Side-chain swaps in a nanobody against a Priestia peptidoglycan-binding protein

The starting design was a 124-residue nanobody with all three CDR loops set against a largely helical face of its target, a peptidoglycan-binding domain-containing protein from Priestia. Every structure and effect described here was computed, and none rests on a binding measurement.

Target sequence: MLIKYGDRGNQVQLIQRMLIHLGYSLFGGADGIFGSSTLKAVEAFQQALYLQVDGLVGPKTLEKLYIKFNKTMF

Starting nanobody: QVQLVESGGGLVQAGGSLRLSCAASRRISNDLADAWFRQAPGKEREFVAKILGLINRTTYGDSVKGRFTISRDNAEYLVYLQMDSLKPEDTAVYYCAARVFRASRSSGDIEVYWGQGTQVTVSS

Co-folded model of the target and the binder:
Amino acid sequence: MLIKYGDRGNQVQLIQRMLIHLGYSLFGGADGIFGSSTLKAVEAFQQALYLQVDGLVGPKTLEKLYIKFNKTMF
Amino acid sequence: QVQLVESGGGLVQAGGSLRLSCAASRRISNDLADAWFRQAPGKEREFVAKILGLINRTTYGDSVKGRFTISRDNAEYLVYLQMDSLKPEDTAVYYCAARVFRASRSSGDIEVYWGQGTQVTVSS
Repeated sequence: MLIKYGDRGNQVQLIQRMLIHLGYSLFGGADGIFGSSTLKAVEAFQQALYLQVDGLVGPKTLEKLYIKFNKTMF
Repeated sequence: QVQLVESGGGLVQAGGSLRLSCAASRRISNDLADAWFRQAPGKEREFVAKILGLINRTTYGDSVKGRFTISRDNAEYLVYLQMDSLKPEDTAVYYCAARVFRASRSSGDIEVYWGQGTQVTVSS
């Protein structure tokens, strides 16, 4: 699965909500549209997590996102 | 606001199989993770399985690993628990749960929704 600039929908919105929850700023909030502010937030996240900074939300970036939401029970 | 409804419970002989389903009372589009828990009489609620929303990564409790499988139908917004090789100790009320971001444009609090439960009884 690869989510990138120009994509739209519920998966984009979920990624945006994860980024907002982690403290990244998104112009327009979690609108379900992968625009310039979402791209910048993804790149900033990738840099902070020592990932390849390509602005692409692939398996490695998704895995790192979910680590920030891991809970013992649920 | 949102209710989760389990179905598929019942009576089954040891070694048998059941499939539980979990449906939401309205569409949940921003769910982070889904899970199954169970509670036998006089015991604490026990984690059974979870599945992550975007990457379908699954995690299982030690007592069910290898016998139970959690899955999702994203098109129908359904969550399943396939239970194979059932044992009398699997007898419990099974609950589905979902971690969901509240709808918000700026940021979302995370909430947990629970179902009312479905009885599974495994006879020897």

Residues are numbered sequentially along each chain, with no antibody scheme. The binder's Leu32 (CDR1), Leu54 (CDR2) and Phe101 (CDR3) lay across a hydrophobic patch that included the target's Leu14, Met18, Tyr66 and Phe69. The target's last residue, Phe74, sat among the binder's Ala33, Ala35, Phe37, Ala97 and Val112. Each candidate was made from the incumbent, the best design so far, and its swaps were carried forward only if it took that place.

The first candidate was N30T/I55L. Asn30 in CDR1 had grazed the target's Gln13, Leu14 and Arg17, while Ile55 in CDR2 had rested on its Leu62 and Tyr66. The pair was a predicted improvement and became the incumbent. Thr30 settled against target Leu14, and Leu55 added target Glu63 to its neighbors. Closer packing may explain the gain, though neither swap was tested alone.

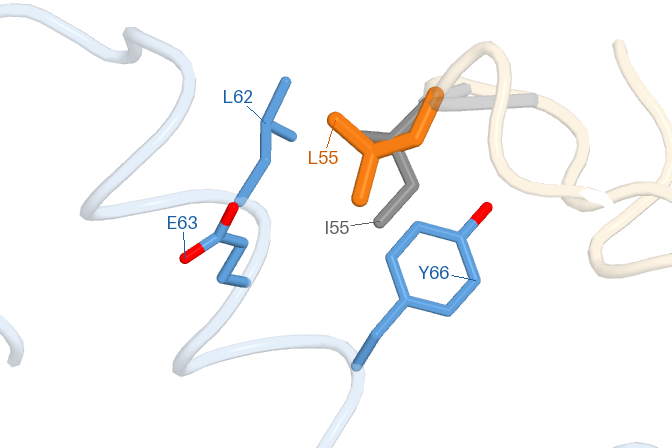
I55L beside target Leu62, Glu63 and Tyr66, with the old side chain gray, the new one orange and target residues blue. Only one of the repeated predictions is pictured each time, with dashes for its possible hydrogen bonds; the discussion ignores those that don't recur across predictions.

In L32H/A98S, Leu32 had touched the target's Met18, Tyr66, Phe69 and Met73, and Ala98 in CDR3 had brushed its Phe74. This form was predicted to perform far worse than the incumbent. It could not be placed reliably, perhaps because histidine was too polar and differently shaped for that greasy site.

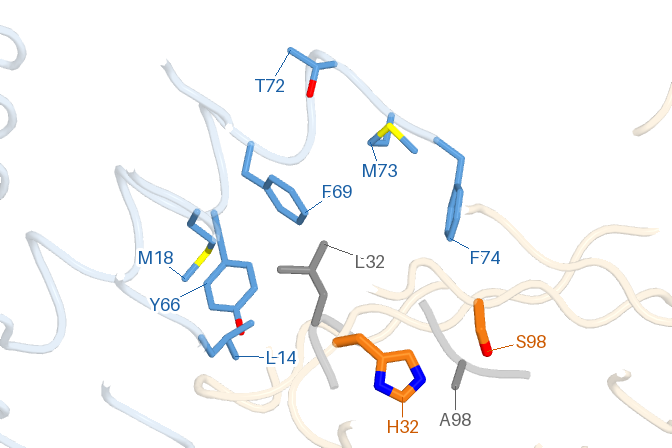
L32H/A98S near target Met18, Tyr66, Phe69 and Phe74.

L32M/L54Y changed the same leucine along with Leu54, which had lain against the target's Gln11, Leu14, Leu62 and Tyr66. Together, the swaps appeared to strongly disfavor predicted binding. No dependable arrangement emerged. Both replacements were largely hydrophobic, hinting that shape mattered too.

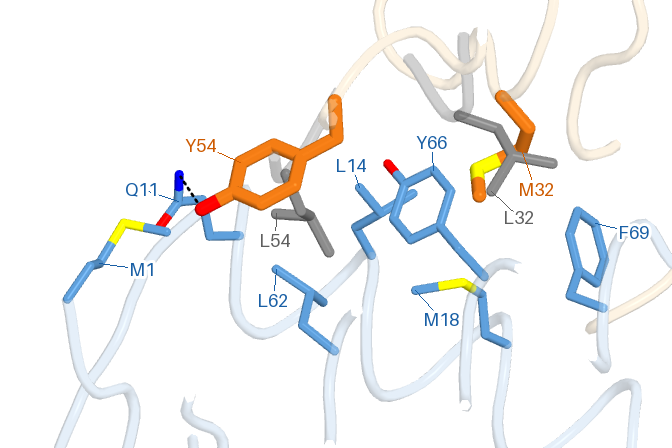
L32M/L54Y amid target Leu14, Met18, Leu62 and Tyr66.

T30M/A35M lengthened two CDR1 residues, Thr30 on the target's Leu14 and Ala35 on its Phe74. The modelled interface was plausibly far less stable. Met30 reached target Gln11 as well, but Met35 found no steady partner, and the binder's Ala33, Phe37 and Ala97 lost Phe74. The longer chain at 35 may have crowded the ring out.

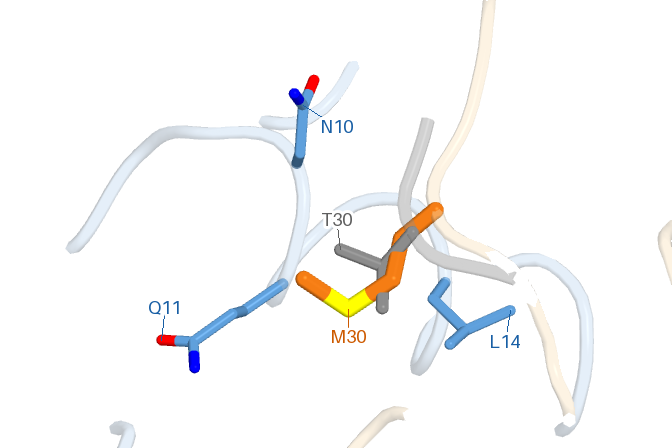
T30M beside target Asn10, Gln11 and Leu14.

S107N/I110N altered CDR3, where Ser107 had skimmed the target's His21 and Ile110 had leaned on its His21, Phe69 and Thr72. Had it gone ahead, the incumbent was expected to remain the better binder. Both asparagines made only glancing contact, and the binder's Phe101 lost His21. Giving up isoleucine's nonpolar surface was a likely cost.

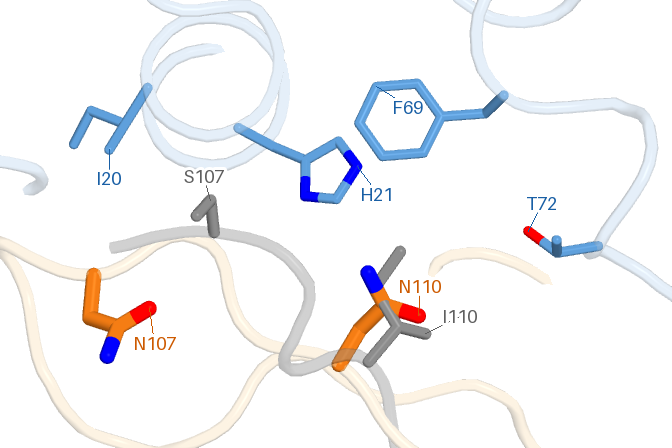
S107N/I110N near target Ile20, His21, Phe69 and Thr72.

Next came A33L/F101P. Ala33 had met the target's Phe74, and Phe101 had spanned its Leu14, Arg17, Met18, His21 and Phe69. The prediction was a large regression, with no trustworthy placement. Proline removed a broad ring and constrained the backbone, although crowding by Leu33 could also have contributed.

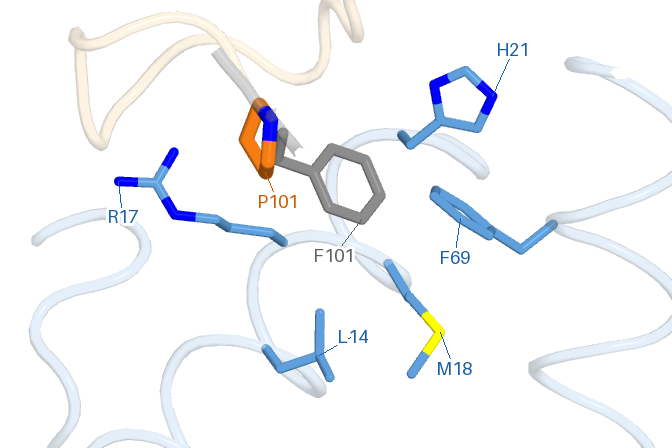
F101P amid target Leu14, Arg17, Met18, His21 and Phe69.

L54T changed only the leucine lying between the target's Gln11, Leu14, Leu62 and Tyr66. This form performed far worse than the incumbent in the prediction. The binder had no convincing position, suggesting that short, polar threonine could not fill a site suited to leucine.

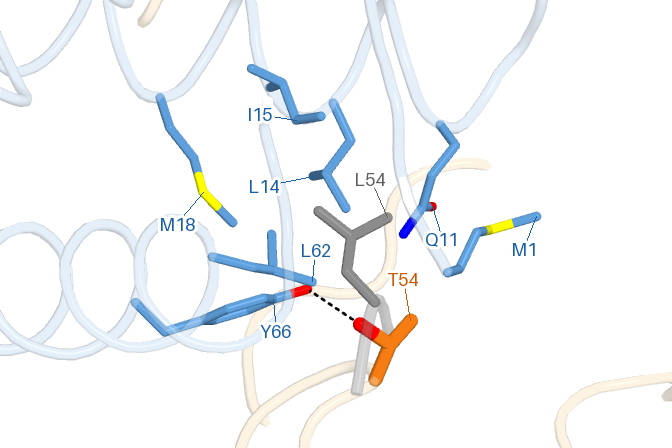
L54T amid target Gln11, Leu14, Leu62 and Tyr66.

D31Q/D109S removed two acidic side chains. The binder's Asp31 had grazed the target's Leu14 and Tyr66, while Asp109 in CDR3 had no lasting partner. Taken together, they appeared to disfavor computed binding. Gln31 only brushed Leu14, Ser109 stayed free, and Thr30 gained target Gln13. These contacts did not explain the decline.

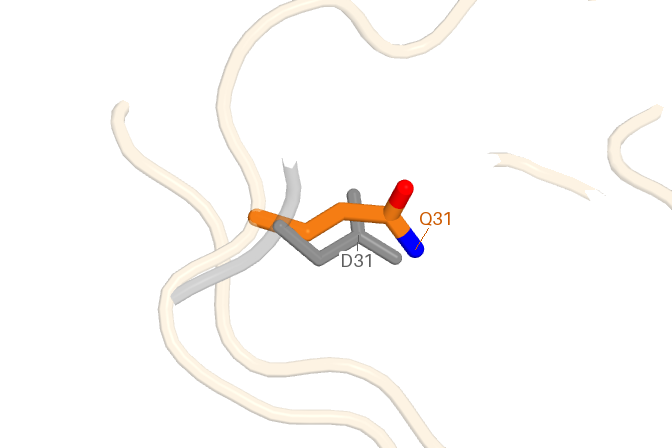
D31Q, with no target residue close enough to be drawn.

R99S shortened a CDR3 arginine that had touched the target's Thr72 and Phe74 and hydrogen-bonded to the Thr72 backbone. The modelled interface was plausibly more stable, and this candidate became the incumbent. Ser99 kept the hydrogen bond and the Phe74 contact. It probably did the essential job without having to immobilize a long, charged chain.

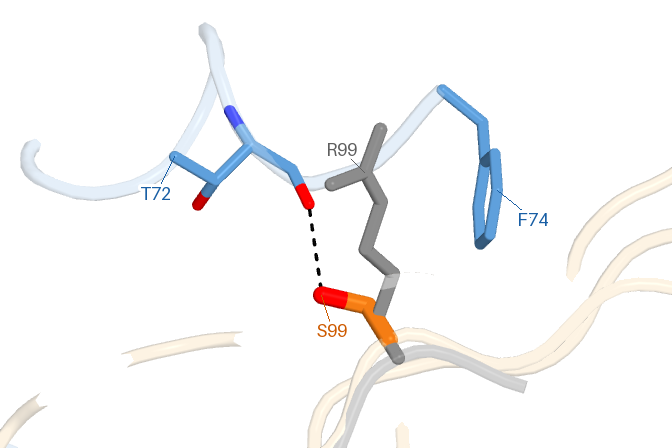
R99S beside target Thr72 and Phe74.

D34W/A35L added bulk to CDR1, where Asp34 had skimmed the target's Phe74 and Ala35 had pressed against it. The incumbent was expected to remain much the better binder. Trp34 found no steady partner. Leu35 still met Phe74, but the binder's Ala33 and Ser99 lost it, again suggesting little spare room around the ring.

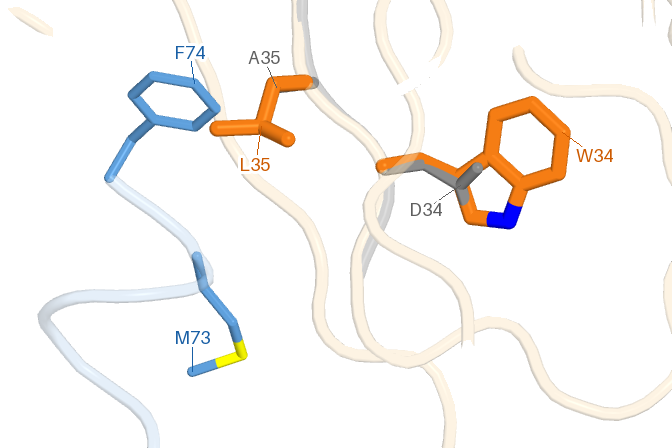
D34W/A35L near target Met73 and Phe74.

In G53I/F101D, Gly53 in CDR2 had made a backbone hydrogen bond to the target's Tyr66, and Phe101 had covered the stretch from its Leu14 to His21, plus Phe69. This was a large predicted regression. Ile53 kept the bond, but Asp101 merely grazed target Arg17 and His21. Uncovering the hydrophobic patch seemed the likelier cause.

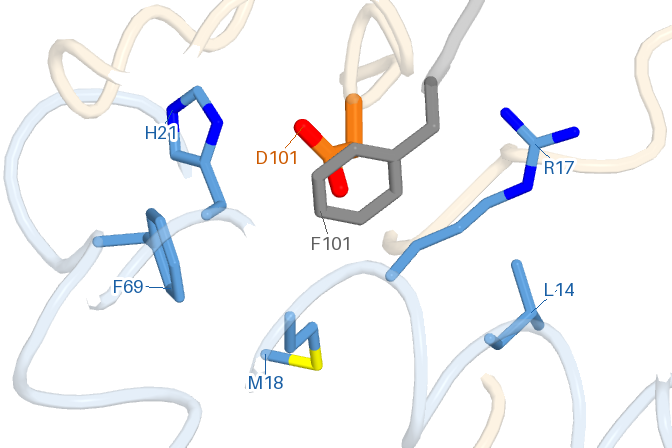
F101D amid target Leu14, Arg17, Met18, His21 and Phe69.

L32I/S106Y involved Leu32, on the target's Met18, Tyr66, Phe69 and Met73, and Ser106 in CDR3, lightly touching its Ile20. This form was predicted to perform worse than the incumbent. Ile32 gained target Leu14 but lost Phe69 and Met73, while Tyr106 reached the target's Gly28 and Gly29. Branching nearer the backbone may have spoiled the fit at 32.

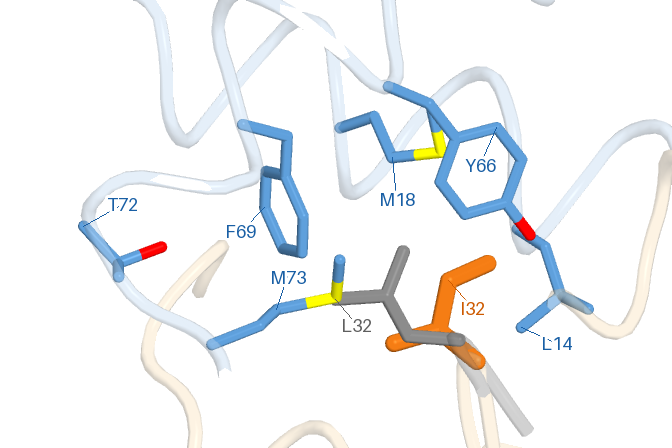
L32I amid target Leu14, Met18, Tyr66, Phe69 and Met73.

In L54R/S107T, Leu54 had nestled among the target's Gln11, Leu14, Ile15, Leu62 and Tyr66, and Ser107 had brushed its Arg17 and Ile20. Jointly, the swaps appeared to strongly disfavor predicted binding. The binder shifted, Arg54 retained only Tyr66, and Leu32 lost target Met18. New hydrogen bonds, including one from Thr107 to Arg17, apparently could not replace the nonpolar packing.

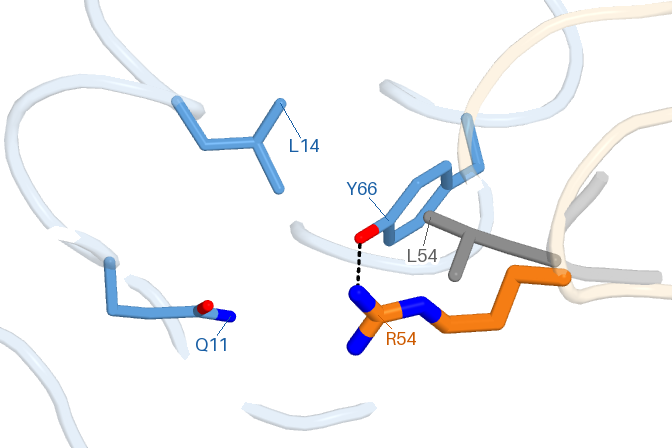
L54R near target Gln11, Leu14 and Tyr66, with the old binder laid onto the new pose.

R57K/D109E preserved both charges. Arg57 in CDR2 had formed a salt bridge with the target's Glu63, and Asp109 had no regular partner. The computed interface was plausibly more stable, making this the new incumbent. Neither new side chain held a steady contact, although Leu55 gained target Pro59. With the salt bridge gone, the contacts offered no clear explanation.

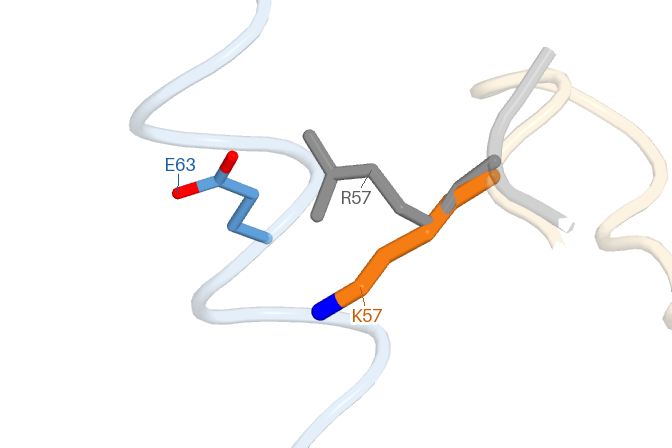
R57K beside target Glu63.

L52K replaced a CDR2 leucine that had rested on the target's Tyr66 and Met73. Had it gone ahead, the incumbent was expected to be the better binder by far. The candidate could not be docked with confidence, probably because a long, charged chain suited those nonpolar neighbors poorly.

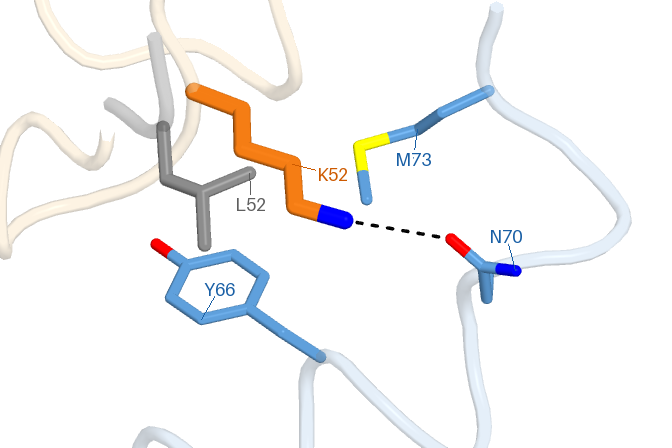
L52K near target Tyr66, Asn70 and Met73.

L52F put a ring in place of that same leucine on target Tyr66 and Met73. The prediction was a large regression. Phe52 kept both neighbors, but the binder's Leu32 and Gly53 lost their backbone hydrogen bonds to Tyr66. The position apparently needed leucine's shape as well as its hydrophobicity.

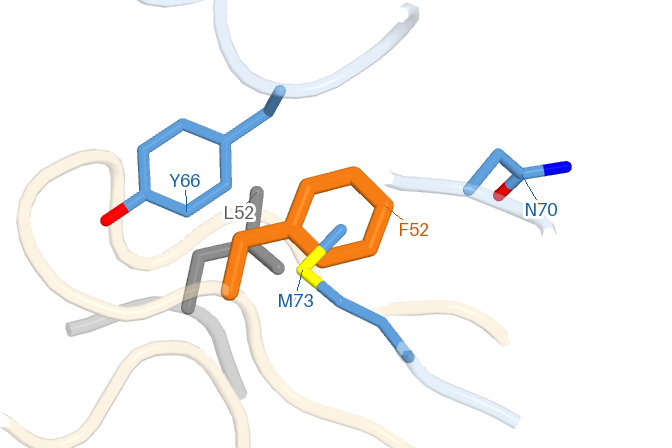
L52F near target Tyr66, Asn70 and Met73.

L54K/F101R placed positive charges where Leu54 had touched the target's Gln11, Leu14, Ile15 and Leu62, and Phe101 its Leu14, Arg17, Met18, His21 and Phe69. This form was predicted to perform far worse than the incumbent. No reliable complex emerged, consistent with the cost of burying charge in a hydrophobic patch.

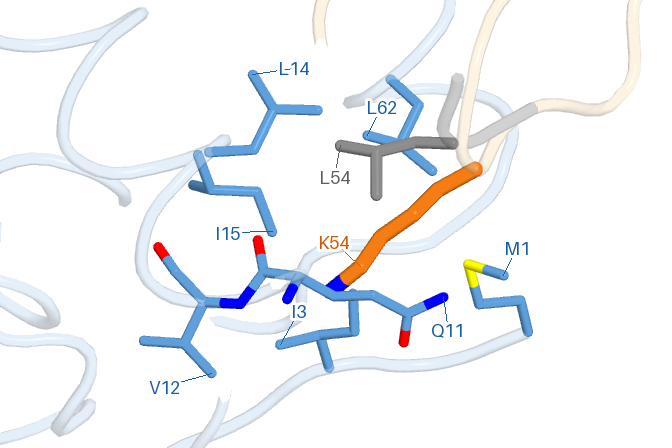
L54K near target Gln11, Leu14, Ile15 and Leu62, with the variant laid onto the earlier design's pose.

L32V/A98L shortened Leu32, which had met the target's Met18, Tyr66, Phe69 and Met73, and enlarged Ala98, at the edge of its Phe74. As a pair, they appeared to disfavor modelled binding. Val32 kept its backbone bond to Tyr66 but packed against Met73 alone, and Leu98 still only skimmed Phe74. Valine probably lacked the reach.

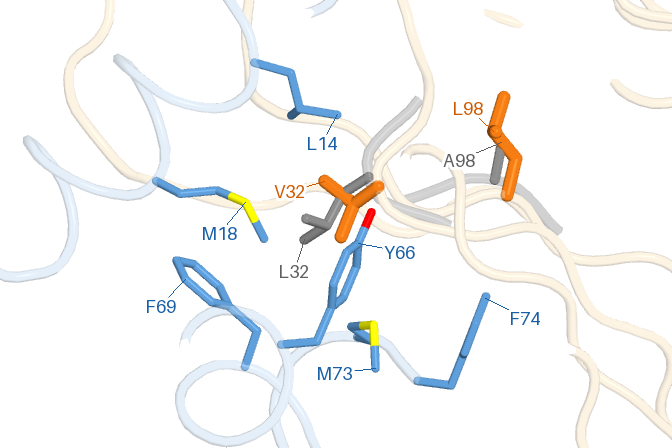
L32V/A98L near target Met18, Tyr66, Met73 and Phe74.

In D34W/L52V, Asp34 had grazed the target's Phe74 and Leu52 had lain on its Tyr66 and Met73. The predicted interface was plausibly less stable. The new residues kept those neighbors, but Leu32 and Gly53 again lost their bonds to Tyr66. As with phenylalanine, a different shape at 52 may have disturbed that arrangement.

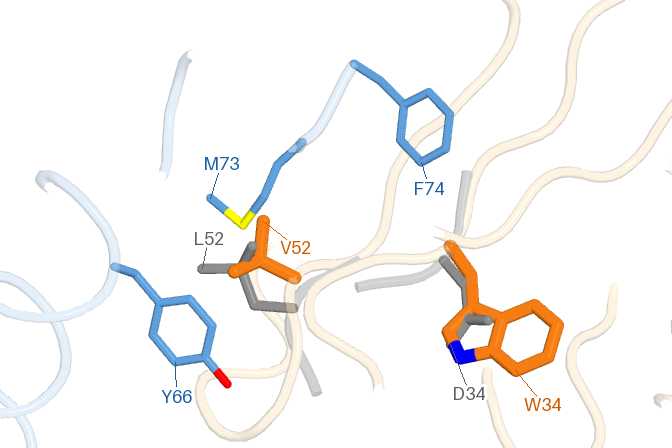
D34W/L52V near target Tyr66, Met73 and Phe74.

The best design overall carried N30T/I55L/R57K/R99S/D109E. It was predicted to bind far better than the start, with a confidently modelled interface.

Final nanobody: QVQLVESGGGLVQAGGSLRLSCAASRRISTDLADAWFRQAPGKEREFVAKILGLLNKTTYGDSVKGRFTISRDNAEYLVYLQMDSLKPEDTAVYYCAASVFRASRSSGEIEVYWGQGTQVTVSS

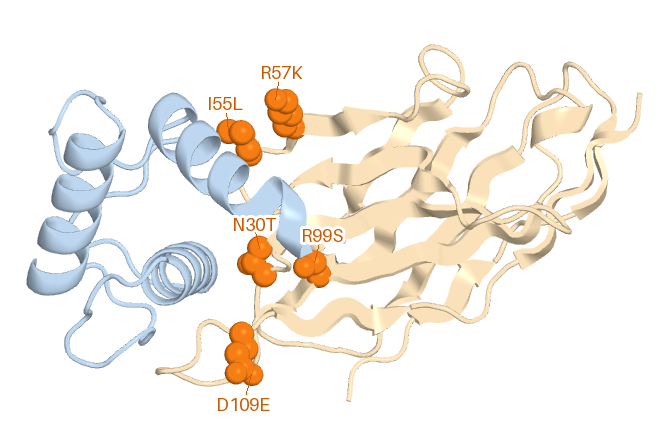
The whole final complex, with the target pale blue, the binder pale orange and side chains that differ from the start as orange spheres.

Against this target, the predictions favored a closely fitted hydrophobic center: binder leucines at 32, 52 and 54, and phenylalanine at 101. These covered the target's Leu14, Ile15, Met18, Leu62, Tyr66, Phe69 and Met73, while the backbones of binder residues 32, 53 and 54 hydrogen-bonded to Tyr66. The evidence was firmest at 52 and 54, where single swaps were tested. Around the target's Phe74, the predictions favored small binder residues, with alanines at 33 and 35 and a hydrogen-bonding serine at 99. A nonpolar residue at 110 also seemed useful, and the modest gains from paired swaps came at the rim, where the salt bridge to target Glu63 appeared dispensable. They argued against charge or polarity in the center, reshaping its leucines even with other hydrophobic residues, and added bulk around Phe74.